The starting design is an antibody Fv that sits against a helix-turn-helix DNA-binding domain protein, mainly along an arginine-rich helix near the target's C-terminus.

Target sequence: MTKQSELLGNVLLGLADIAELLGLSPASVRTYHTDANRRRREGNPLDQDMPAPDMVIGRTPAWKRETIDAWKSEREAAAQRNLDRLRQPRGPRTPEPVA

Starting design: VH: EVQLVQSGAEVKKPGESLKISCKGSGYTFSDDAVGWVRQMPGKGLEWMGIIIIEDSFTRYSPSFQGQVTISADKSITTAYLQWSSLKASDTAMYYCARLPLFIRNSPFDLWGQGTLVTVSS VL: DIVMTQTPLSSPVTLGQPASISCRSSQSLVYSDGDNLLSWLQQRPGQPPRLLIYEASNRFSGVPDRFSGSGAGTDFTLKISRVEAEDVGVYYCMQNVESPWTFGGGTKVEIK

Predicted complex (target, then binder):
């Protein structure tokens, strides 16, 4: 018998749910899933890859909300780091902040 | 299919203006940046600059600053490279390429087919 | 500007034999947190460039495992373990750690 807390917490997400949650197109999420699976099979996973499904129901992949929330956080951190680098002025940095 | 499709080849005369296009499809265009790269006949690759699509922030290579304008129109998922007055030395192949902002360190992971620009009298 | 120097300029290789391409940068390509912002691109004759390797050693999606990248700091290598006819083209290293982003001069791989 499935516990009510698991159902109420929206524990399991499908690809469409993930697309809505992250503000991505369904096609993009399918691509992320397919590419991440391929890289895992080849032994070359990337840190920012879409995580493996927490379970597969029949042939339908499913993820826990916390799994996707962690991935969303990693994506946002990557984007911020990239934007910071792309927007910084070219040229010598001020001497005081150099580490 | 995820792709960048560029406008067709151009034959122009010195002094004419030109705006070439790069249309993204199959991905969320406004999530990413687009760069422009020049390849002169028989030569290597030169980075010209980038645009962050979401807010239109641009950065140019110093060699191209003031020589070209990079812009985008999010509503039609298209980036542009533009000259106000072409020179014969602008004869080259021009590529657009995507910088995916949600992938660590943003490599150029997707390239357009190129637009050949020929400028001659 | 970070100068990217590739060697050799031309690499004629017998089919099925390995090829090795060097890229040296005038400055470290290490960004914050230790990542090396070095990519390898392939340009087949008459085609646009294509990403092979990023972050020095990460093989991009759809790239055969005969391609591998290595190195850190200022010294990087692309290896093709067994060259195939489809590998003919020009290979470029590229840095995007500091504007202006710069490419190596290219290495032509051809079958002899």
């Amino acid at each position: 018998m499935t516990k009510q807390s698991e159902l109420l917490g929206n524990v399991l997400l499908g690809l469409a749910d993930i697309a809505e949650l992250l503000g991505l197109s369904p096609a993009s999420v399918r691509t992320y899933h397919t590419d991440a699976n391929r890289r895992r099979r080849e032994g070359n996973p990337l840190d920012q890859d879409m995580p493996a499904p927490d379970m597969v129901i029949g042939r339908t992949p499913a993820w826990k909300r916390e799994t996707i929330d962690a991935w969303k956080s990693e994506r946002e951190a990557a984007a911020q780091r990239n934007l910071d680098r792309l927007r910084q002025p070219r040229g010598p940095r001020t001497p005081e902040p150099v580490a | 299919e995820v792709q960048l499709v560029q406008s067709g080849a151009e034959v122009k005369k010195p002094g004419e203006s030109l705006k070439i296009s790069c249309k993204g499809s199959g991905y969320t265009f406004s999530d990413d940046a687009v760069g422009w790269v020049r390849q002169m006949p028989g030569k290597g690759l030169e980075w010209m600059g980038i645009i962050i699509i979401e807010d239109s922030f641009t950065r140019y290579s110093p060699s191209f600053q003031g020589q070209v304008t990079i812009s985008a129109d999010k509503s039609i998922t298209t980036a542009y490279l533009q000259w106000s007055s072409l020179k014969a030395s602008d004869t080259a192949m021009y590529y657009c390429a995507r910088l995916p902002l949600f992938i660590r360190n943003s490599p150029f992971d997707l390239w357009g087919q190129g637009t050949l620009v020929t400028v001659s009298s | 500007d970070i100068v990217m120097t590739q060697t050799p300029l031309s690499s004629p290789v017998t089919l099925g034999q390995p090829a090795s391409i060097s890229c040296r940068s005038s400055q470290s390509l290490v960004y914050s947190d230790g990542d090396n912002l070095l990519s390898w691109l392939q340009q087949r004759p008459g085609q646009p460039p294509r990403l092979l390797i990023y972050e020095a050693s990460n093989r991009f999606s759809g790239v055969p495992d005969r391609f591998s990248g290595s190195g850190a700091g200022t010294d990087f290598t692309l290896k093709i373990s067994r060259v195939e006819a489809e590998d003919v083209g020009v290979y470029y290293c590229m840095q995007n750690v500091e504007s202006p982003w710069t490419f190596g001069g290219g290495t032509k791989v051809e079958i002899k």

All structures and outcomes here are computed, with no experiment behind them. Numbering is sequential along each chain. Binder residues are marked heavy or light, and unmarked residues belong to the target.

Heavy Ile50, heavy Ile52 and light Trp101 gather around the target's Leu86, while heavy Asp55 pairs with Arg87. The heavy CDR3 loop lies along the helix from Arg75 to Arg85, and light Asp33 and light Asp35 meet Arg81. Each round makes one or more swaps in the incumbent, the best design so far.

Q: In round 1, does tyrosine in place of heavy Asp31, with histidine in place of heavy Arg104, strengthen, weaken or preserve binding?

A: It weakens binding, by this estimate, so the starting design stays. Heavy His104 gives up arginine's salt bridge to Asp47, instead touching Leu46 and hydrogen bonding to Asp49 and the Asp47 backbone. Heavy Tyr31 reaches Leu24 and the Leu22 backbone. Meanwhile heavy Asn105 loses hydrogen bonds to Arg81 and Asn82. The losses may outweigh the new contacts, though neither swap can be blamed alone.

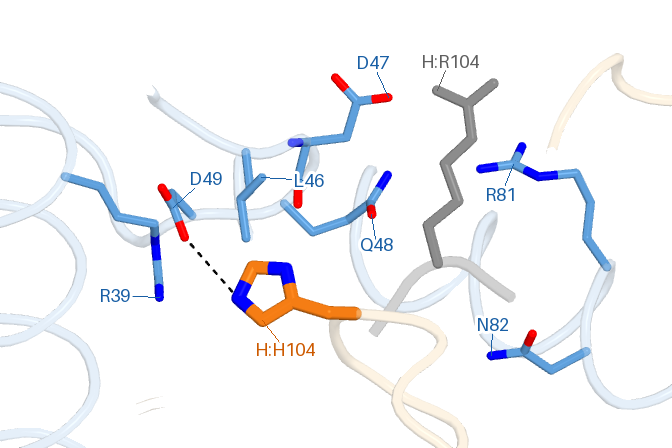
Histidine (orange) in place of heavy Arg104 (gray), with target residues including Leu46, Asp47, Asp49 and Arg81 in blue. Only one of the repeated predictions is pictured each time, with dashes for its possible hydrogen bonds; some don't hold up in repeat predictions, and the text doesn't count them.

Q: How does phenylalanine in place of light Asp33, with glutamine in place of light Pro100, alter recognition of the target?

A: Predicted recognition is essentially unchanged, and neither swap is kept. Light Phe33 rests against Arg81 where aspartate made a salt bridge, and light position 100 has no lasting contact either way. Arginine can accept an aromatic neighbour as well as an acidic one, which may explain the even trade.

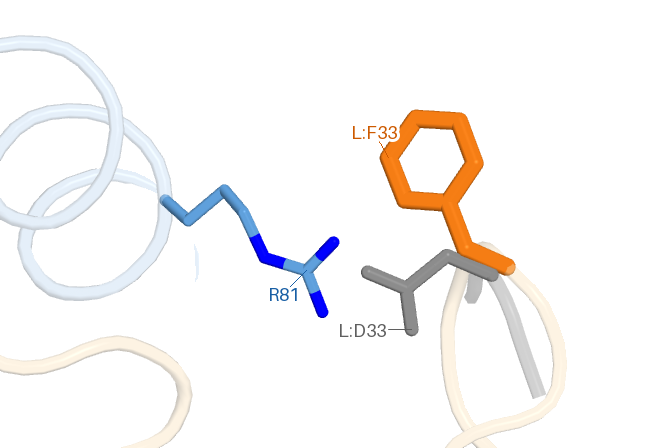
Phenylalanine in place of light Asp33, with target Arg81.

Q: What happens to binding with methionine in place of heavy Phe102?

A: Modelled binding stays about level, and the incumbent remains. Methionine covers Arg75 and Ala79 as the ring does, although contacts from heavy Ile50 to Leu86 and heavy Asn105 to Asn82 drop away. A flexible hydrophobic chain of similar reach seems sufficient here.

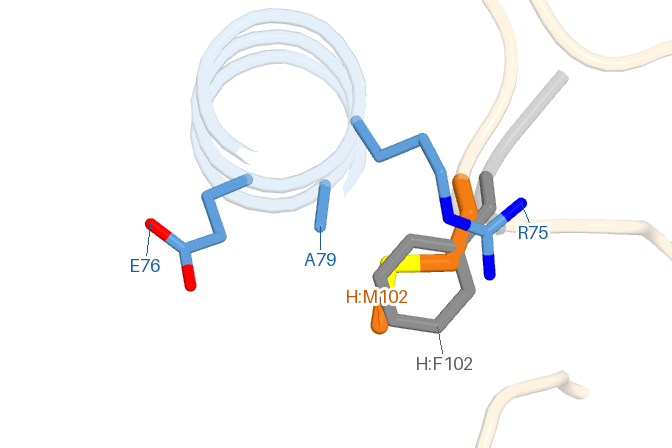
Methionine in place of heavy Phe102, with target Arg75, Glu76 and Ala79.

Q: True or false: leucine in place of heavy Phe102, with asparagine in place of light Ser32, makes a weaker binder.

A: True, as predicted here, and both swaps are dropped. The shorter leucine keeps Ala79 but misses Arg75. Light Asn32 loses the backbone hydrogen bond that serine made to Arg81, and light Asp35 loses its salt bridge there too. A looser hold on either arginine could be responsible.

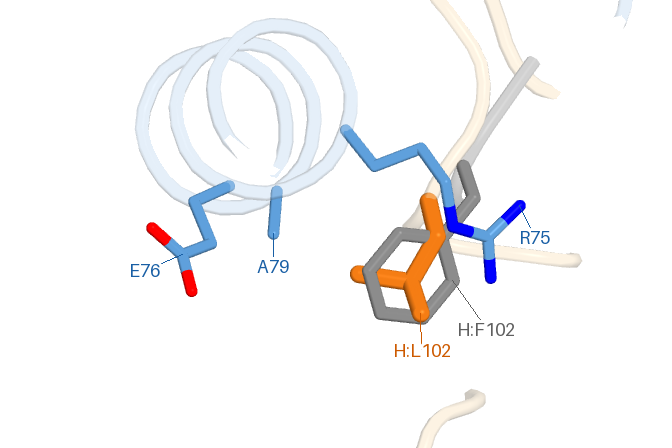
Leucine in place of heavy Phe102, with target Arg75, Glu76 and Ala79.

Q: What is your best estimate for leucine in place of light Ser99: is binding strengthened, weakened or preserved?

A: Preserved, by this estimate, so serine stays. Serine only grazes Arg90, whereas leucine joins the hydrophobic group around Leu86. Elsewhere, heavy Ser106 gains a backbone hydrogen bond to Asn82 and light Ser32 loses its own to Arg81. Leu86 may already be covered well enough.

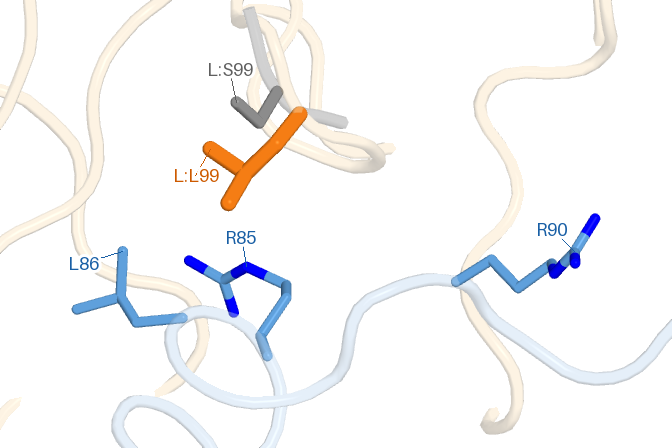
Leucine in place of light Ser99, with target Arg85, Leu86 and Arg90.

Q: In round 6, how does recognition respond to phenylalanine in place of heavy Ile103 and aspartate in place of heavy Arg104?

A: Predicted recognition improves, and this becomes the incumbent. Heavy Phe103 retains the backbone hydrogen bond to Asn82 and lays its ring against Tyr32, Leu46 and Gln48. Heavy Arg104 paired with Asp47 but held a positive charge near Arg81. Aspartate gives up that pairing, forms a salt bridge with Arg81 and hydrogen bonds to Gln48. Broader packing and a better polar fit may both contribute.

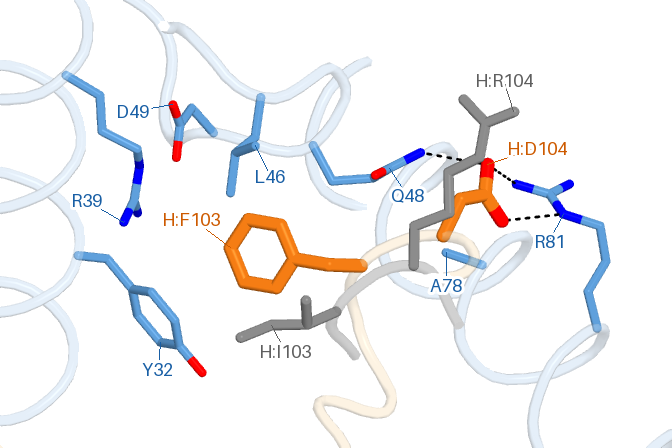
Phenylalanine in place of heavy Ile103 and aspartate in place of heavy Arg104, with target Tyr32, Leu46, Gln48 and Arg81.

Q: What happens when the binder carries threonine in place of heavy Phe103 and glutamate in place of heavy Asn105?

A: Binding is expected to deteriorate sharply, and the incumbent holds. Threonine is too small to cover Tyr32, Leu46 and Gln48 as the ring does, and glutamate replaces a hydrogen-bonding partner of Arg85. The variant cannot be placed reliably on the target, so lost packing is only a plausible explanation.

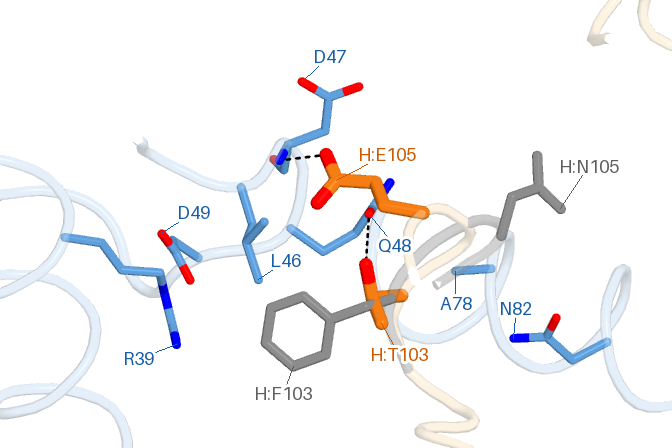
Threonine in place of heavy Phe103 and glutamate in place of heavy Asn105, with target Leu46, Gln48 and Asn82.

Q: True or false: aspartate in place of light Tyr31, with tryptophan in place of light Glu98, weakens binding.

A: False; predicted binding barely shifts, and the pair is set aside. Light Asp31 makes a salt bridge to Arg85, replacing tyrosine's packing there and its hydrogen bond to Gln88. Light Trp98 trades a salt bridge with Arg90 for contact with Gln88, Gly91 and Pro92. These opposite exchanges may roughly cancel.

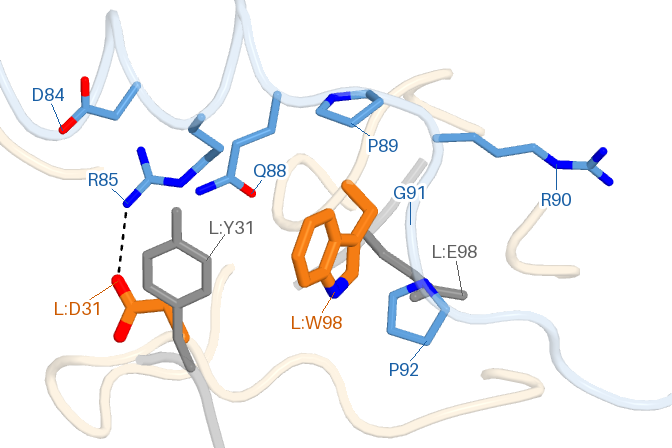
Aspartate in place of light Tyr31 and tryptophan in place of light Glu98, with target Arg85, Gln88, Arg90 and Pro92.

Q: Would you expect aspartate in place of heavy Phe102, with tryptophan in place of light Ser99, to strengthen, weaken or preserve binding?

A: It weakens binding greatly, by this estimate, and is discarded. No trustworthy arrangement of the complex emerges, so the new contacts are unknown. Aspartate removes the hydrophobic surface facing Arg75 and Ala79, while tryptophan adds considerable bulk where serine just brushes Arg90. Either could upset the fit.

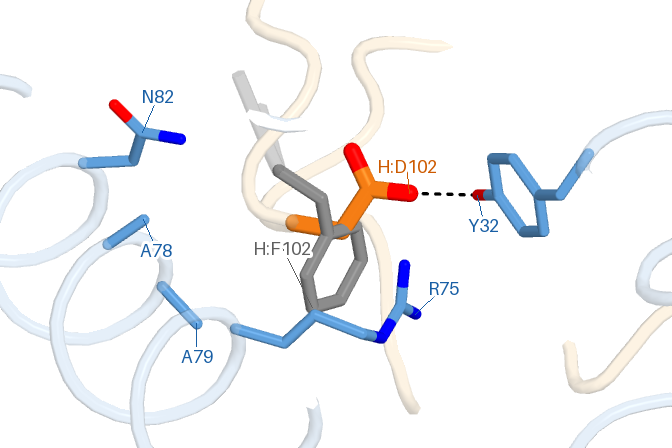
Aspartate in place of heavy Phe102, with target Tyr32, Arg75, Ala79 and Asn82.

Q: How does histidine in place of heavy Ser106 alter the way the binder recognises the target?

A: Computed recognition improves, and the swap joins the incumbent. Serine has no stable partner at this stage, whereas histidine reaches Leu46. As the only swap in this round, it earns the credit. Its ring probably helps cover the target loop that heavy Phe103 already touches.

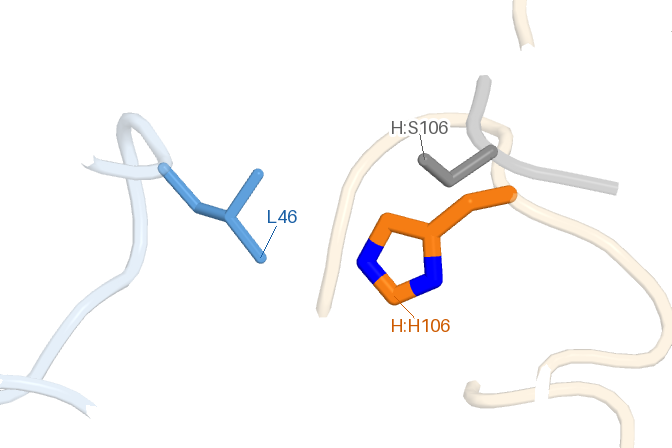
Histidine in place of heavy Ser106, with target Leu46.

Q: What becomes of binding with phenylalanine in place of light Trp101?

A: It is predicted to stay level, so tryptophan remains. Either ring sits against Leu86, and heavy Leu101 picks up contact with Leu83 in the variant. The smaller aromatic apparently supplies enough nonpolar surface.

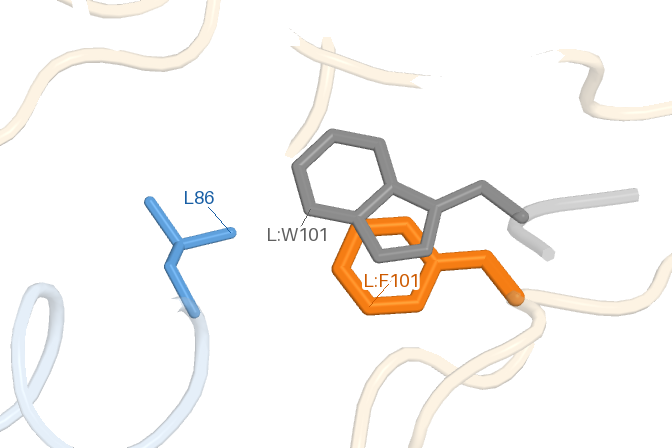
Phenylalanine in place of light Trp101, with target Leu86.

Q: True or false: threonine in place of light Glu98 makes a weaker binder.

A: False; modelled binding hardly moves, and the swap is not kept. In this incumbent, light Glu98 no longer holds the target steadily. Threonine only skims Arg90, while heavy Arg59 gains contact with Pro89. Little seems to depend on this peripheral side chain.

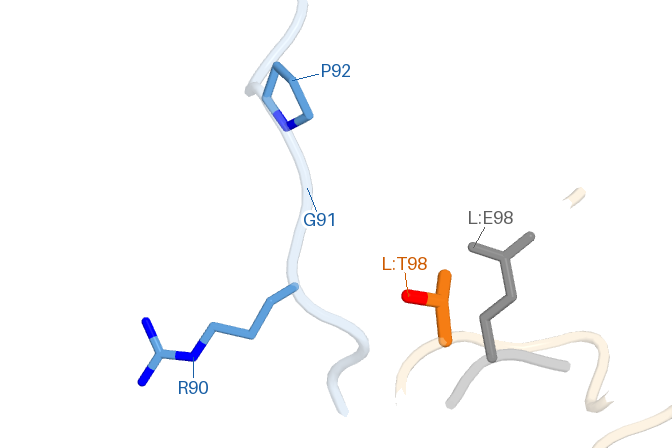
Threonine in place of light Glu98, with target Arg90, Gly91 and Pro92.

Q: In round 13, does aspartate in place of heavy Asn105, with aspartate in place of light Phe60, strengthen, weaken or preserve binding?

A: It strengthens binding, by this estimate, and both swaps carry forward. The contacts do not explain why. Heavy Asp105 loses asparagine's hydrogen bond to Arg85 and only brushes that residue and Asn82, while light Asp60 loses a faint touch on Asn44. Added negative charge may suit this arginine-rich surface at longer range, but neither swap is tested alone.

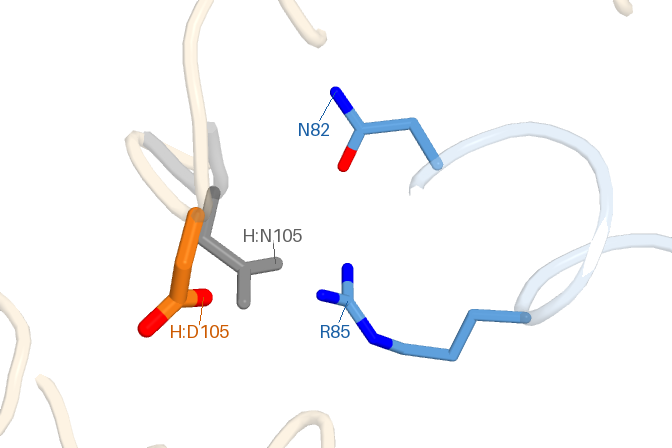
Aspartate in place of heavy Asn105, with target Asn82 and Arg85.

Q: How is recognition affected by threonine in place of heavy Asp104 and lysine in place of light Leu37?

A: Predicted recognition worsens greatly, and the incumbent stands. Threonine loses the hydrogen bonds to Gln48 and the salt bridge to Arg81. Lysine gives up leucine's packing against Arg85 and brings a positive charge that the nearby arginines may repel. Hydrogen bonds to Ser28, Tyr32 and Glu42 also disappear, suggesting a wider disturbance that either swap could cause.

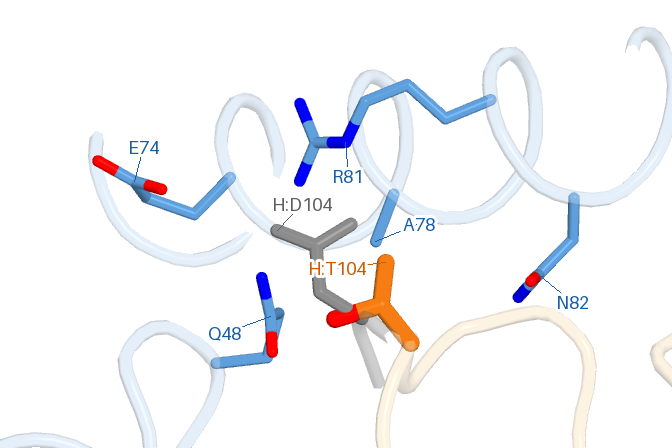
Threonine in place of heavy Asp104, with target Gln48, Glu74, Ala78 and Arg81.

Q: What happens to binding with asparagine in place of heavy Asp104?

A: It is expected to stay about level, so aspartate is retained. Asparagine keeps the backbone hydrogen bond and packing with Gln48, and also touches Ala78. It forfeits the Arg81 salt bridge but escapes the like charge of Glu74, while light Asp33 takes up Arg81. The negative charge at heavy position 104 therefore looks dispensable in this setting.

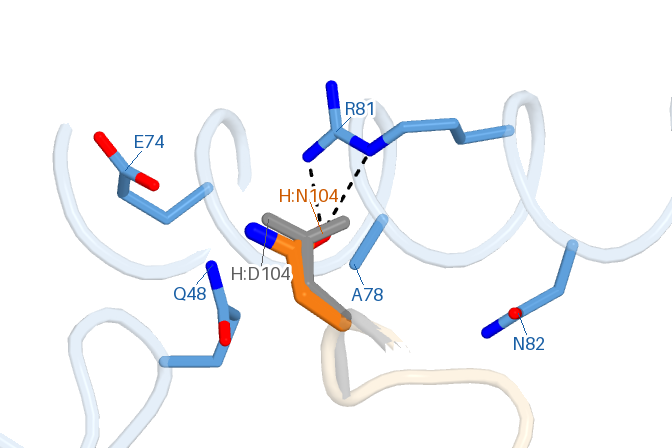
Asparagine in place of heavy Asp104, with target Gln48, Glu74, Ala78 and Arg81.

Q: True or false: tryptophan in place of heavy Phe102, with threonine in place of light Ser61, weakens binding.

A: True, predicted binding becomes far weaker, and neither swap survives. Tryptophan still covers Arg75 and Ala79 and adds Glu76. Light Ser61 hydrogen bonds to Arg38 and Glu42 and rests against Arg39, but threonine scarcely reaches any of them. Its extra methyl may fit poorly, or the bulky tryptophan may shift the binder; this round cannot separate the two.

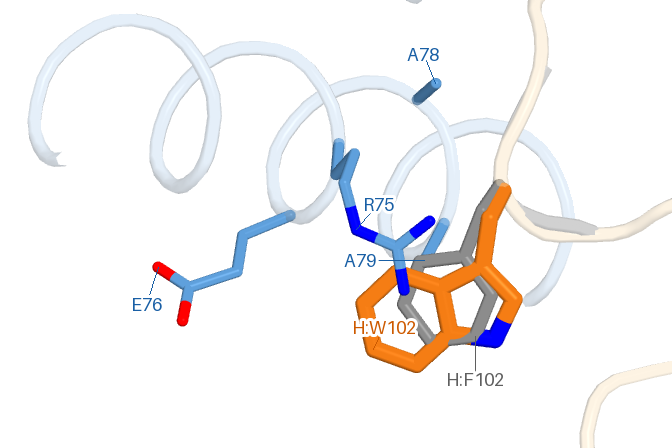
Tryptophan in place of heavy Phe102, with target Arg75, Glu76, Ala78 and Ala79.

Q: Would you estimate that tryptophan in place of heavy Arg59, with asparagine in place of light Arg59, strengthens, weakens or preserves binding?

A: It weakens binding severely, by this estimate, leaving the incumbent in place. Heavy Arg59 hydrogen bonds to the backbone of Leu86, Arg87 and Gln88, a network tryptophan cannot reproduce. Light Arg59 merely grazes Asn44, so the heavy swap is the likelier cause. That remains an inference, since the swaps come together and yield no dependable model of the complex.

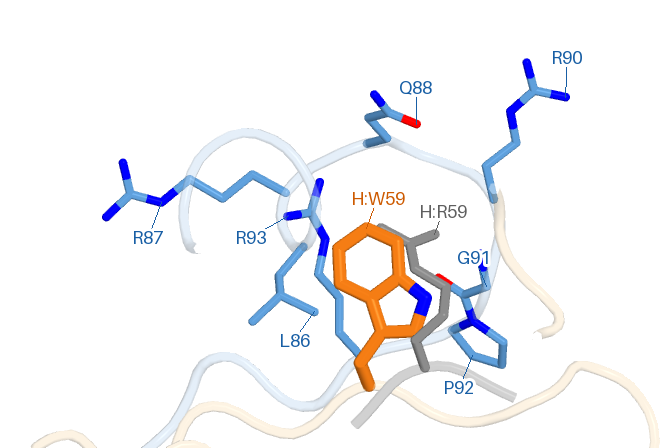
Tryptophan in place of heavy Arg59, with target Leu86, Arg87, Gln88 and Arg90.

The best design overall comes from round 13. It carries heavy Phe103, heavy Asp104, heavy Asp105, heavy His106 and light Asp60, and is predicted to bind far better than the start, with a confidently modelled interface.

Final design: VH: EVQLVQSGAEVKKPGESLKISCKGSGYTFSDDAVGWVRQMPGKGLEWMGIIIIEDSFTRYSPSFQGQVTISADKSITTAYLQWSSLKASDTAMYYCARLPLFFDDHPFDLWGQGTLVTVSS VL: DIVMTQTPLSSPVTLGQPASISCRSSQSLVYSDGDNLLSWLQQRPGQPPRLLIYEASNRDSGVPDRFSGSGAGTDFTLKISRVEAEDVGVYYCMQNVESPWTFGGGTKVEIK

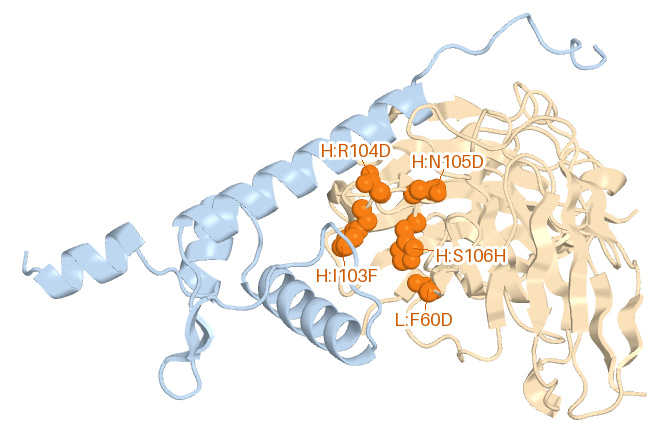
The whole final complex, with the target pale blue, the binder pale orange and side chains that differ from the start as orange spheres.

The predictions favor a binder that holds the helix from Arg75 to Arg87 while reaching the loop at Leu46 and Gln48. Around Leu86, that means hydrophobic side chains at heavy positions 50, 52 and 99 and an aromatic at light 101. Heavy Asp55 and heavy Phe57 hold Arg87, heavy Arg59 bonds to the adjoining backbone, and light Tyr31 and light Leu37 cover Arg85. Farther out, small polar residues at heavy 28, heavy 31 and light 61 meet Ser28, Tyr32, Arg38 and Glu42.

In heavy CDR3, they favor phenylalanine or methionine at 102, phenylalanine at 103 alongside aspartate or asparagine at 104, and histidine at 106, although its Leu46 contact does not persist in the final model. Aspartates at heavy 105 and light 60 are favored as a pair.

The swaps to avoid are less certain, because each comes with a partner. The predictions counsel against leucine, aspartate or tryptophan at heavy 102, threonine at heavy 103, heavy 104 or light 61, lysine at light 37, and tryptophan in place of heavy Arg59.